# Minibinder mutants against bacterial alanine dehydrogenase 2

Target sequence: MIIGVPKEIKNNENRVAMTPASVLSYINAGHAVLVEKNAGLGSNFHDDDYIQAGAKIVATAQEAWDAEMVVKVKEPIASEYQYFREGLLLSHIYI

Starting binder sequence: GEVRIGEKEEDGVRVQPIELTDDYVTFRVRLPSGITMTFILPVDPESPEEDLERNMDEVHEAAKEAAAQ

In silico complex, binder last:
Amino acid sequence: MIIGVPKEIKNNENRVAMTPASVLSYINAGHAVLVEKNAGLGSNFHDDDYIQAGAKIVATAQEAWDAEMVVKVKEPIASEYQYFREGLLLSHIYI
Amino acid sequence: GEVRIGEKEEDGVRVQPIELTDDYVTFRVRLPSGITMTFILPVDPESPEEDLERNMDEVHEAAKEAAAQ
Repeated sequence: MIIGVPKEIKNNENRVAMTPASVLSYINAGHAVLVEKNAGLGSNFHDDDYIQAGAKIVATAQEAWDAEMVVKVKEPIASEYQYFREGLLLSHIYI
Repeated sequence: GEVRIGEKEEDGVRVQPIELTDDYVTFRVRLPSGITMTFILPVDPESPEEDLERNMDEVHEAAKEAAAQ
């Protein structure tokens, strides 16, 4: 499955939905993972960490949201509603 | 019927829980445009029914706002 991890854009949100360790687990399970540039930076995970885990860094939120499944920390905000489309799988990590 | 777990339909938005486990709840979401999406949200395994109700309200509000754009 192609999984997308967009950068969280809510103020004061420094978490990212997937760490490089989580990415490696998904890659080992046969998934492809797209991580938006700087998505992990607030947690001190750099784009090179994601690349070494097997992810592809994408330049834009649109590219991450084009994945089959998008994984987020919490609910999307209004500026992200533009990415909603037929068949989108959206998963939230945090209660 | 199909709404035994508290399906919510208002303003042309339909949110239907389709799976509840100890770890997550899965919703089918239909917008007024006719597009459908699937939302998967975490639940506390000690209170999954309470979390289902809260998550359903949040999903419905987000889908309603998205439909208004």

All structures and binding outcomes described here were predicted by computation, and none has been measured.

## I35R/I40Q

For I35R/I40Q, the predicted outcome was a large loss of affinity relative to the starting design, the first parent. In the binder's fourth strand, Ile35 had rested against target Arg85 and Glu86, while Ile40 touched target Ser91 and formed backbone hydrogen bonds with Leu90 and His92. The mutant could not be placed reliably on the target, and the loss could not be assigned to either polar substitution.

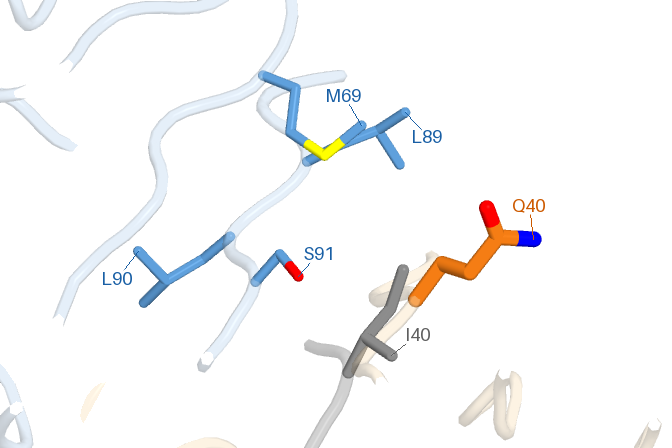
I40Q near target Met69, Leu89, Leu90 and Ser91, with the old side chain gray, the new one orange and target residues blue. Dashes in these pictures mark polar contacts in a single prediction; only those that persist from model to model count as bonds in the text.

## M37D

The M37D mutant's affinity was estimated to be far lower than the parent's. Binder Met37, on the same strand, had nestled against target Phe84 and Leu88, whereas aspartate gave no dependable complex. A short, charged side chain was probably a poor partner for this hydrophobic patch.

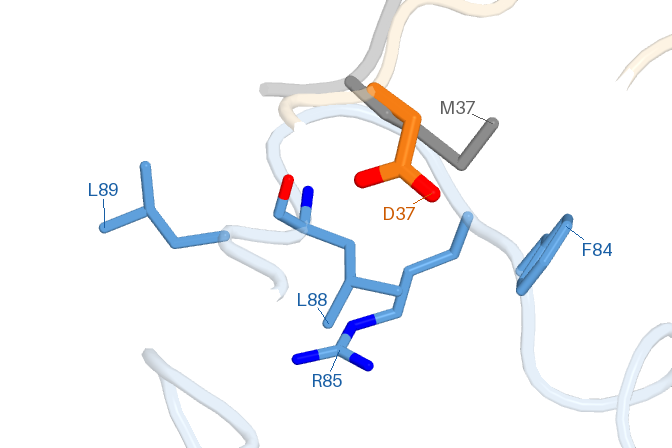
M37D laid onto the parent's pose, beside target Phe84, Arg85, Leu88 and Leu89.

## M37Y

Modelled binding was greatly diminished by M37Y. Methionine's contacts with target Phe84 and Leu88 gave way to an uncertain binding mode. Together with the aspartate result, this suggested that the site needed a flexible, nonpolar side chain, which a rigid ring bearing a hydroxyl could not replace.

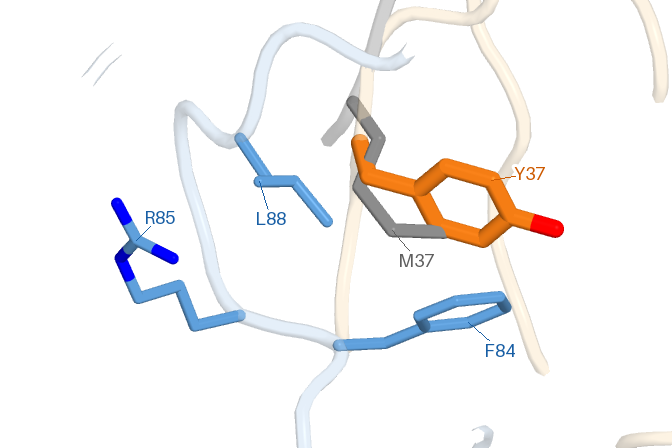
M37Y beside target Phe84, Arg85 and Leu88.

## G34H/I40H

For G34H/I40H, the prediction was a loss of affinity. Binder His34, like glycine, only grazed target Glu86. Binder His40 kept the backbone pairing and added contact with target Leu89, but binder Thr36 lost a hydrogen bond to target Glu86. That lost bond may have contributed, although neither histidine was tested alone.

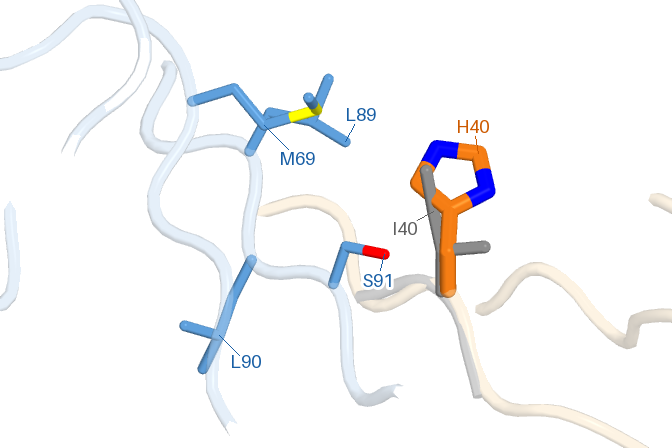
I40H beside target Met69, Leu89, Leu90 and Ser91.

## I35F/F39G

The affinity of I35F/F39G was estimated to be far below the parent's. Binder Ile35 had contacted target Arg85 and Glu86, and binder Phe39 had covered target Phe84 and Leu90. No trustworthy arrangement emerged for the mutant. Removing the Phe39 ring plausibly hollowed out the interface, though added bulk at position 35 could also have interfered.

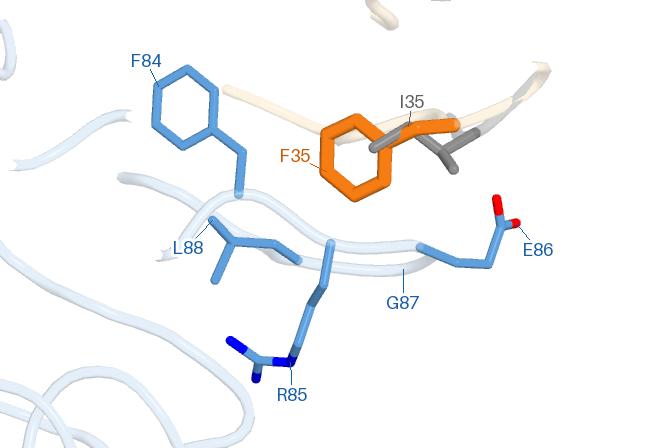
I35F laid onto the parent's pose, beside target Phe84, Arg85, Glu86, Gly87 and Leu88.

## A62I

Predicted binding was enhanced by A62I. Alanine in the binder's helix had scarcely reached target Tyr81, whereas isoleucine met Glu75, Pro76 and Phe84. The larger hydrophobic side chain probably filled spare room between helix and target. Binder Ile40 also gained a backbone hydrogen bond to target Ser91, and packing shifted around the target's last residues. This mutant became the parent.

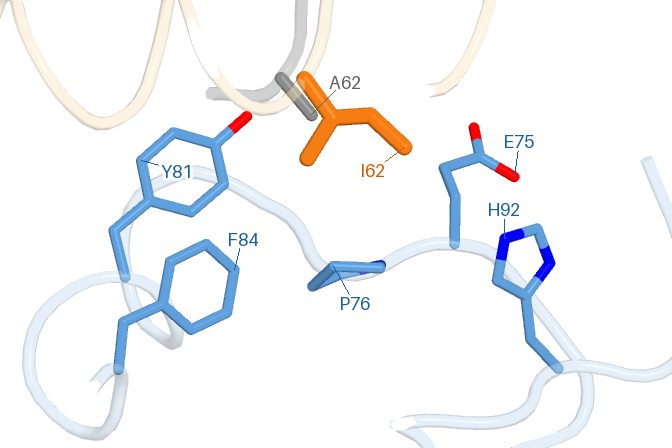
A62I among target Glu75, Pro76, Tyr81, Phe84 and His92.

## L41N

For L41N, the computed outcome was a large gain of affinity. Leucine, in the binder's fourth strand, had touched target His92 and Ile95, while asparagine touched only His92. Neighbouring binder Pro42 regained contacts with His92 and Ile95 that had lapsed with A62I, and binder Glu58 switched its packing from target Ile95 to Glu75. The smaller, polar residue may have let the strand's end settle better, though the contacts did not fully explain so large a gain. L41N was carried forward.

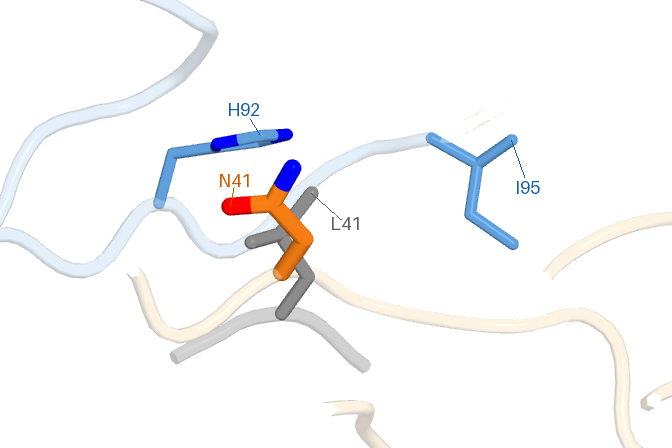
L41N beside target His92 and Ile95.

## I35R/A66V

The I35R/A66V mutant's affinity was estimated to be far lower than that of its A62I/L41N parent. Binder Arg35 kept contact with target Arg85, added Glu86 and hydrogen-bonded to the Phe84 backbone. In the binder's helix, Val66 met target Tyr81 and Phe84 as alanine had, but nearby binder Gln69 lost its hydrogen bond to the target Ala78 backbone. Both mutants containing I35R fared badly, consistent with repulsion from Arg85, although crowding by valine remained possible.

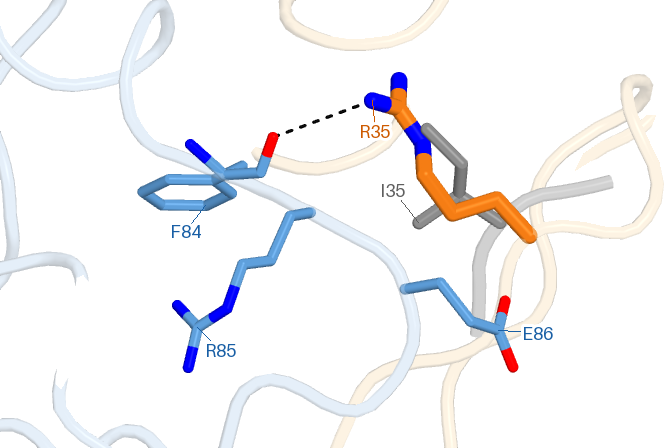
I35R beside target Phe84, Arg85 and Glu86.

## P42G

Computed binding was sharply diminished by P42G. Binder Pro42 had lain against target His92, Ile93, Tyr94 and Ile95. Glycine exchanged all that packing for a backbone hydrogen bond with His92, which apparently could not make up for the ring's surface and rigidity.

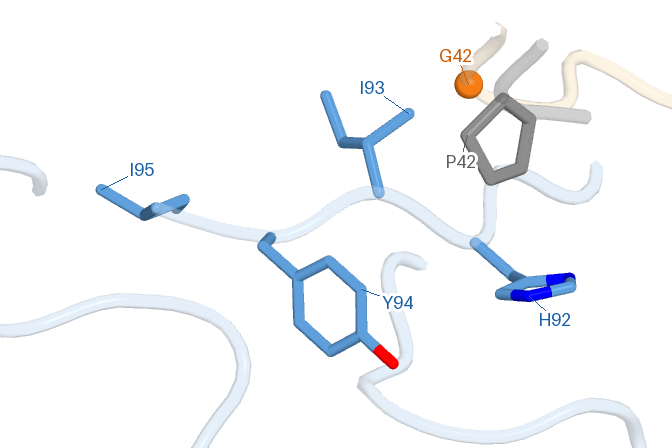
P42G beside target His92, Ile93, Tyr94 and Ile95.

## P17A/L31F

For P17A/L31F, the predicted outcome was a gain of affinity. Position 17, in the binder's second strand, made no lasting target contact before or after. In the third strand, Phe31 reached target Phe84, which leucine had not steadily touched, and binder Met37 gained contact with target Leu90. Better enclosure of the hydrophobic patch was a plausible cause, but an effect of P17A on the fold could not be excluded. Both mutations entered the parent.

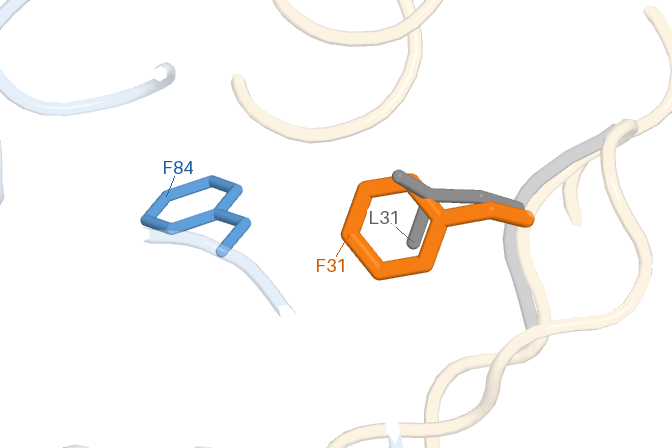
L31F beside target Phe84.

## F31M/Q69W

The affinity of F31M/Q69W was estimated to be below the new parent's. Binder Met31 did not maintain contact with target Phe84, and binder Met37 lost target Leu90. At the binder's C-terminus, Trp69 lay against target Ala78, Ser79 and Tyr81 but lacked glutamine's hydrogen bond to the Ala78 backbone. The broader terminal contact seemingly did not offset these losses.

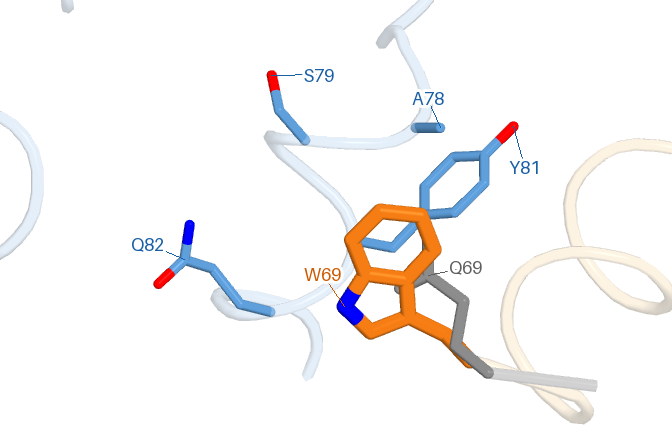
Q69W beside target Ala78, Ser79, Tyr81 and Gln82.

## I40V

Modelled binding was essentially unaffected by I40V, and the parent was retained. Valine preserved the backbone pairing with target Leu90 and His92 and the packing against Ser91, though not the hydrogen bond to Ser91. This suggested that a smaller β-branched residue, also well suited to a strand, was sufficient.

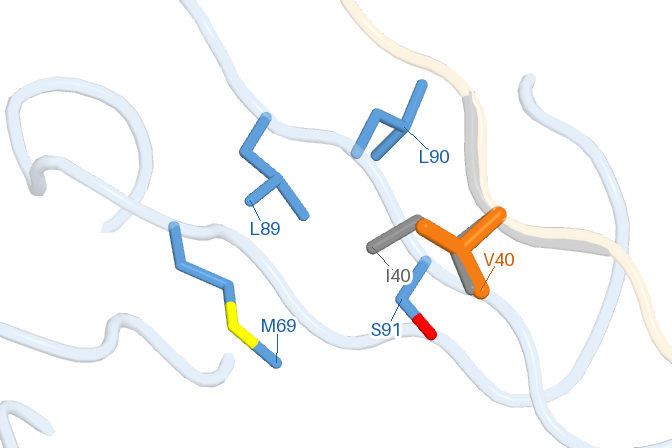
I40V beside target Met69, Leu89, Leu90 and Ser91.

## N41S/E58R

For N41S/E58R, the prediction was a loss of affinity. Binder Ser41 added a hydrogen bond to target His92, and Arg58 in the binder's helix turned a like-charge pairing with target Glu75 into a salt bridge. Binder Ile40, however, lost its hydrogen bond to target Ser91. Since I40V had shed that bond without evident cost, the contacts did not explain the decline.

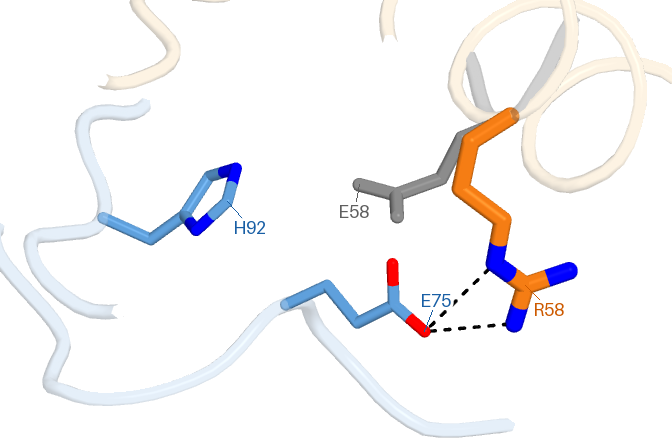
E58R beside target Glu75 and His92.

## F31I/P42W

The F31I/P42W mutant's affinity was estimated to be far below the parent's. Binder Ile31 lost target Phe84, and binder Trp42 kept only target Ile93 of proline's partners. Binder Met37 again lost target Leu90, while binder Asn41 gained a hydrogen bond to target His92. Either mutation could have been costly, but the poor showing of both glycine and tryptophan suggested that position 42 depended on proline's shape.

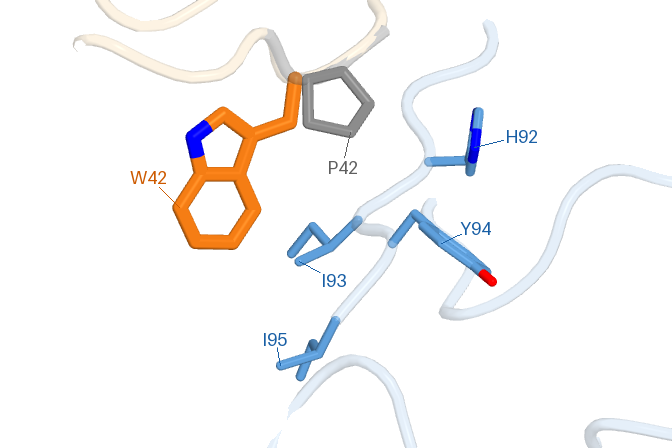
P42W beside target His92, Ile93, Tyr94 and Ile95.

## I40L/E65P

Predicted binding was greatly diminished by I40L/E65P. Binder Leu40 kept the strand pairing and added target Leu89, but lost the hydrogen bond to Ser91. Binder Pro65 still touched target Tyr81, without glutamate's hydrogen bond. Binder Phe39 also lost target Phe84, and binder Gln69 its bond to target Ala78. Proline may have distorted the helix, although its effect was not separated from leucine's.

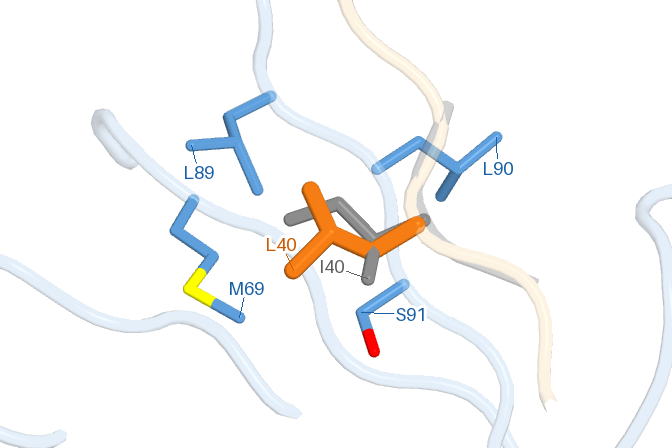
I40L beside target Met69, Leu89, Leu90 and Ser91.

## V43W/I62M

For V43W/I62M, the computed outcome was a loss of affinity. Trp43, in a binder loop, merely brushed target Ile95, as valine had. Binder Met62 retained target Tyr81 and Phe84 but gave up Glu75 and Pro76, and binder Met37 lost target Leu90. Branched isoleucine probably fitted this space better, though tryptophan may have carried its own cost.

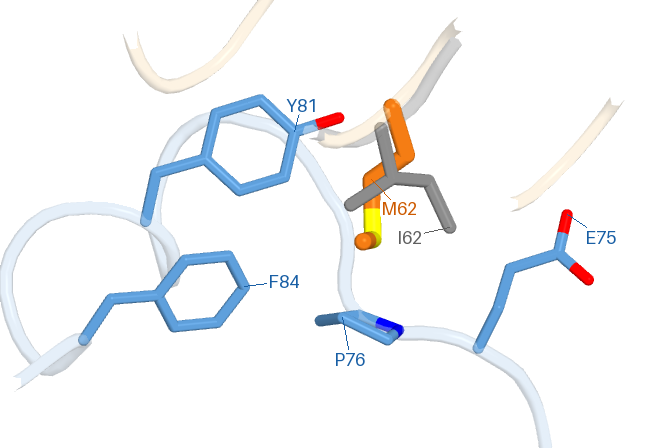
I62M among target Glu75, Pro76, Tyr81 and Phe84.

## P17A/L31F/L41N/A62I

The best design combined P17A/L31F/L41N/A62I. Its interface was modelled with confidence, and its predicted binding was far better than the starting design's.

Final binder sequence: GEVRIGEKEEDGVRVQAIELTDDYVTFRVRFPSGITMTFINPVDPESPEEDLERNMDEVHEIAKEAAAQ

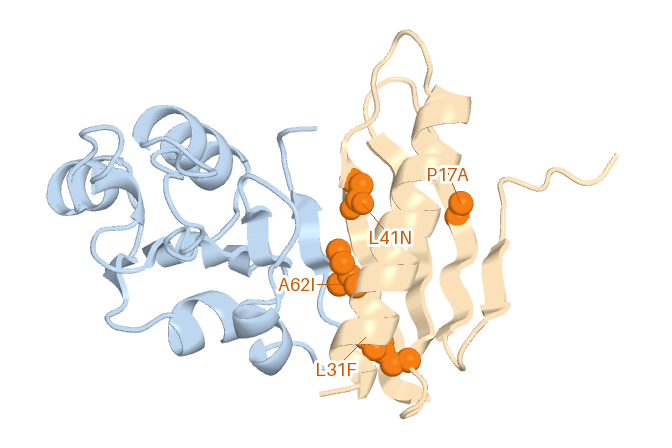
The final complex, with the target pale blue, the binder pale orange and side chains that differ from the start as orange spheres.

The predictions favored a binder strand whose Thr36, Thr38 and Ile40 paired with the target backbone from Gly87 to His92, with valine also acceptable at position 40. Around target Phe84, they favored hydrophobic binder side chains: aromatic Phe31 and Phe39, flexible Met37 and branched Ile62. Asn41 and Pro42 suited the strand's end, while binder Glu65, Ala66 and Gln69 lined target Tyr81.

The clearest things to avoid were aspartate or tyrosine at position 37 and glycine at 42. Paired mutations also argued, less directly, against arginine at 35, tryptophan at 42, proline at 65 and removing either phenylalanine ring. Added hydrogen bonds or a salt bridge did not ensure a gain, and the predictions more consistently favored close nonpolar packing beside an intact strand pairing.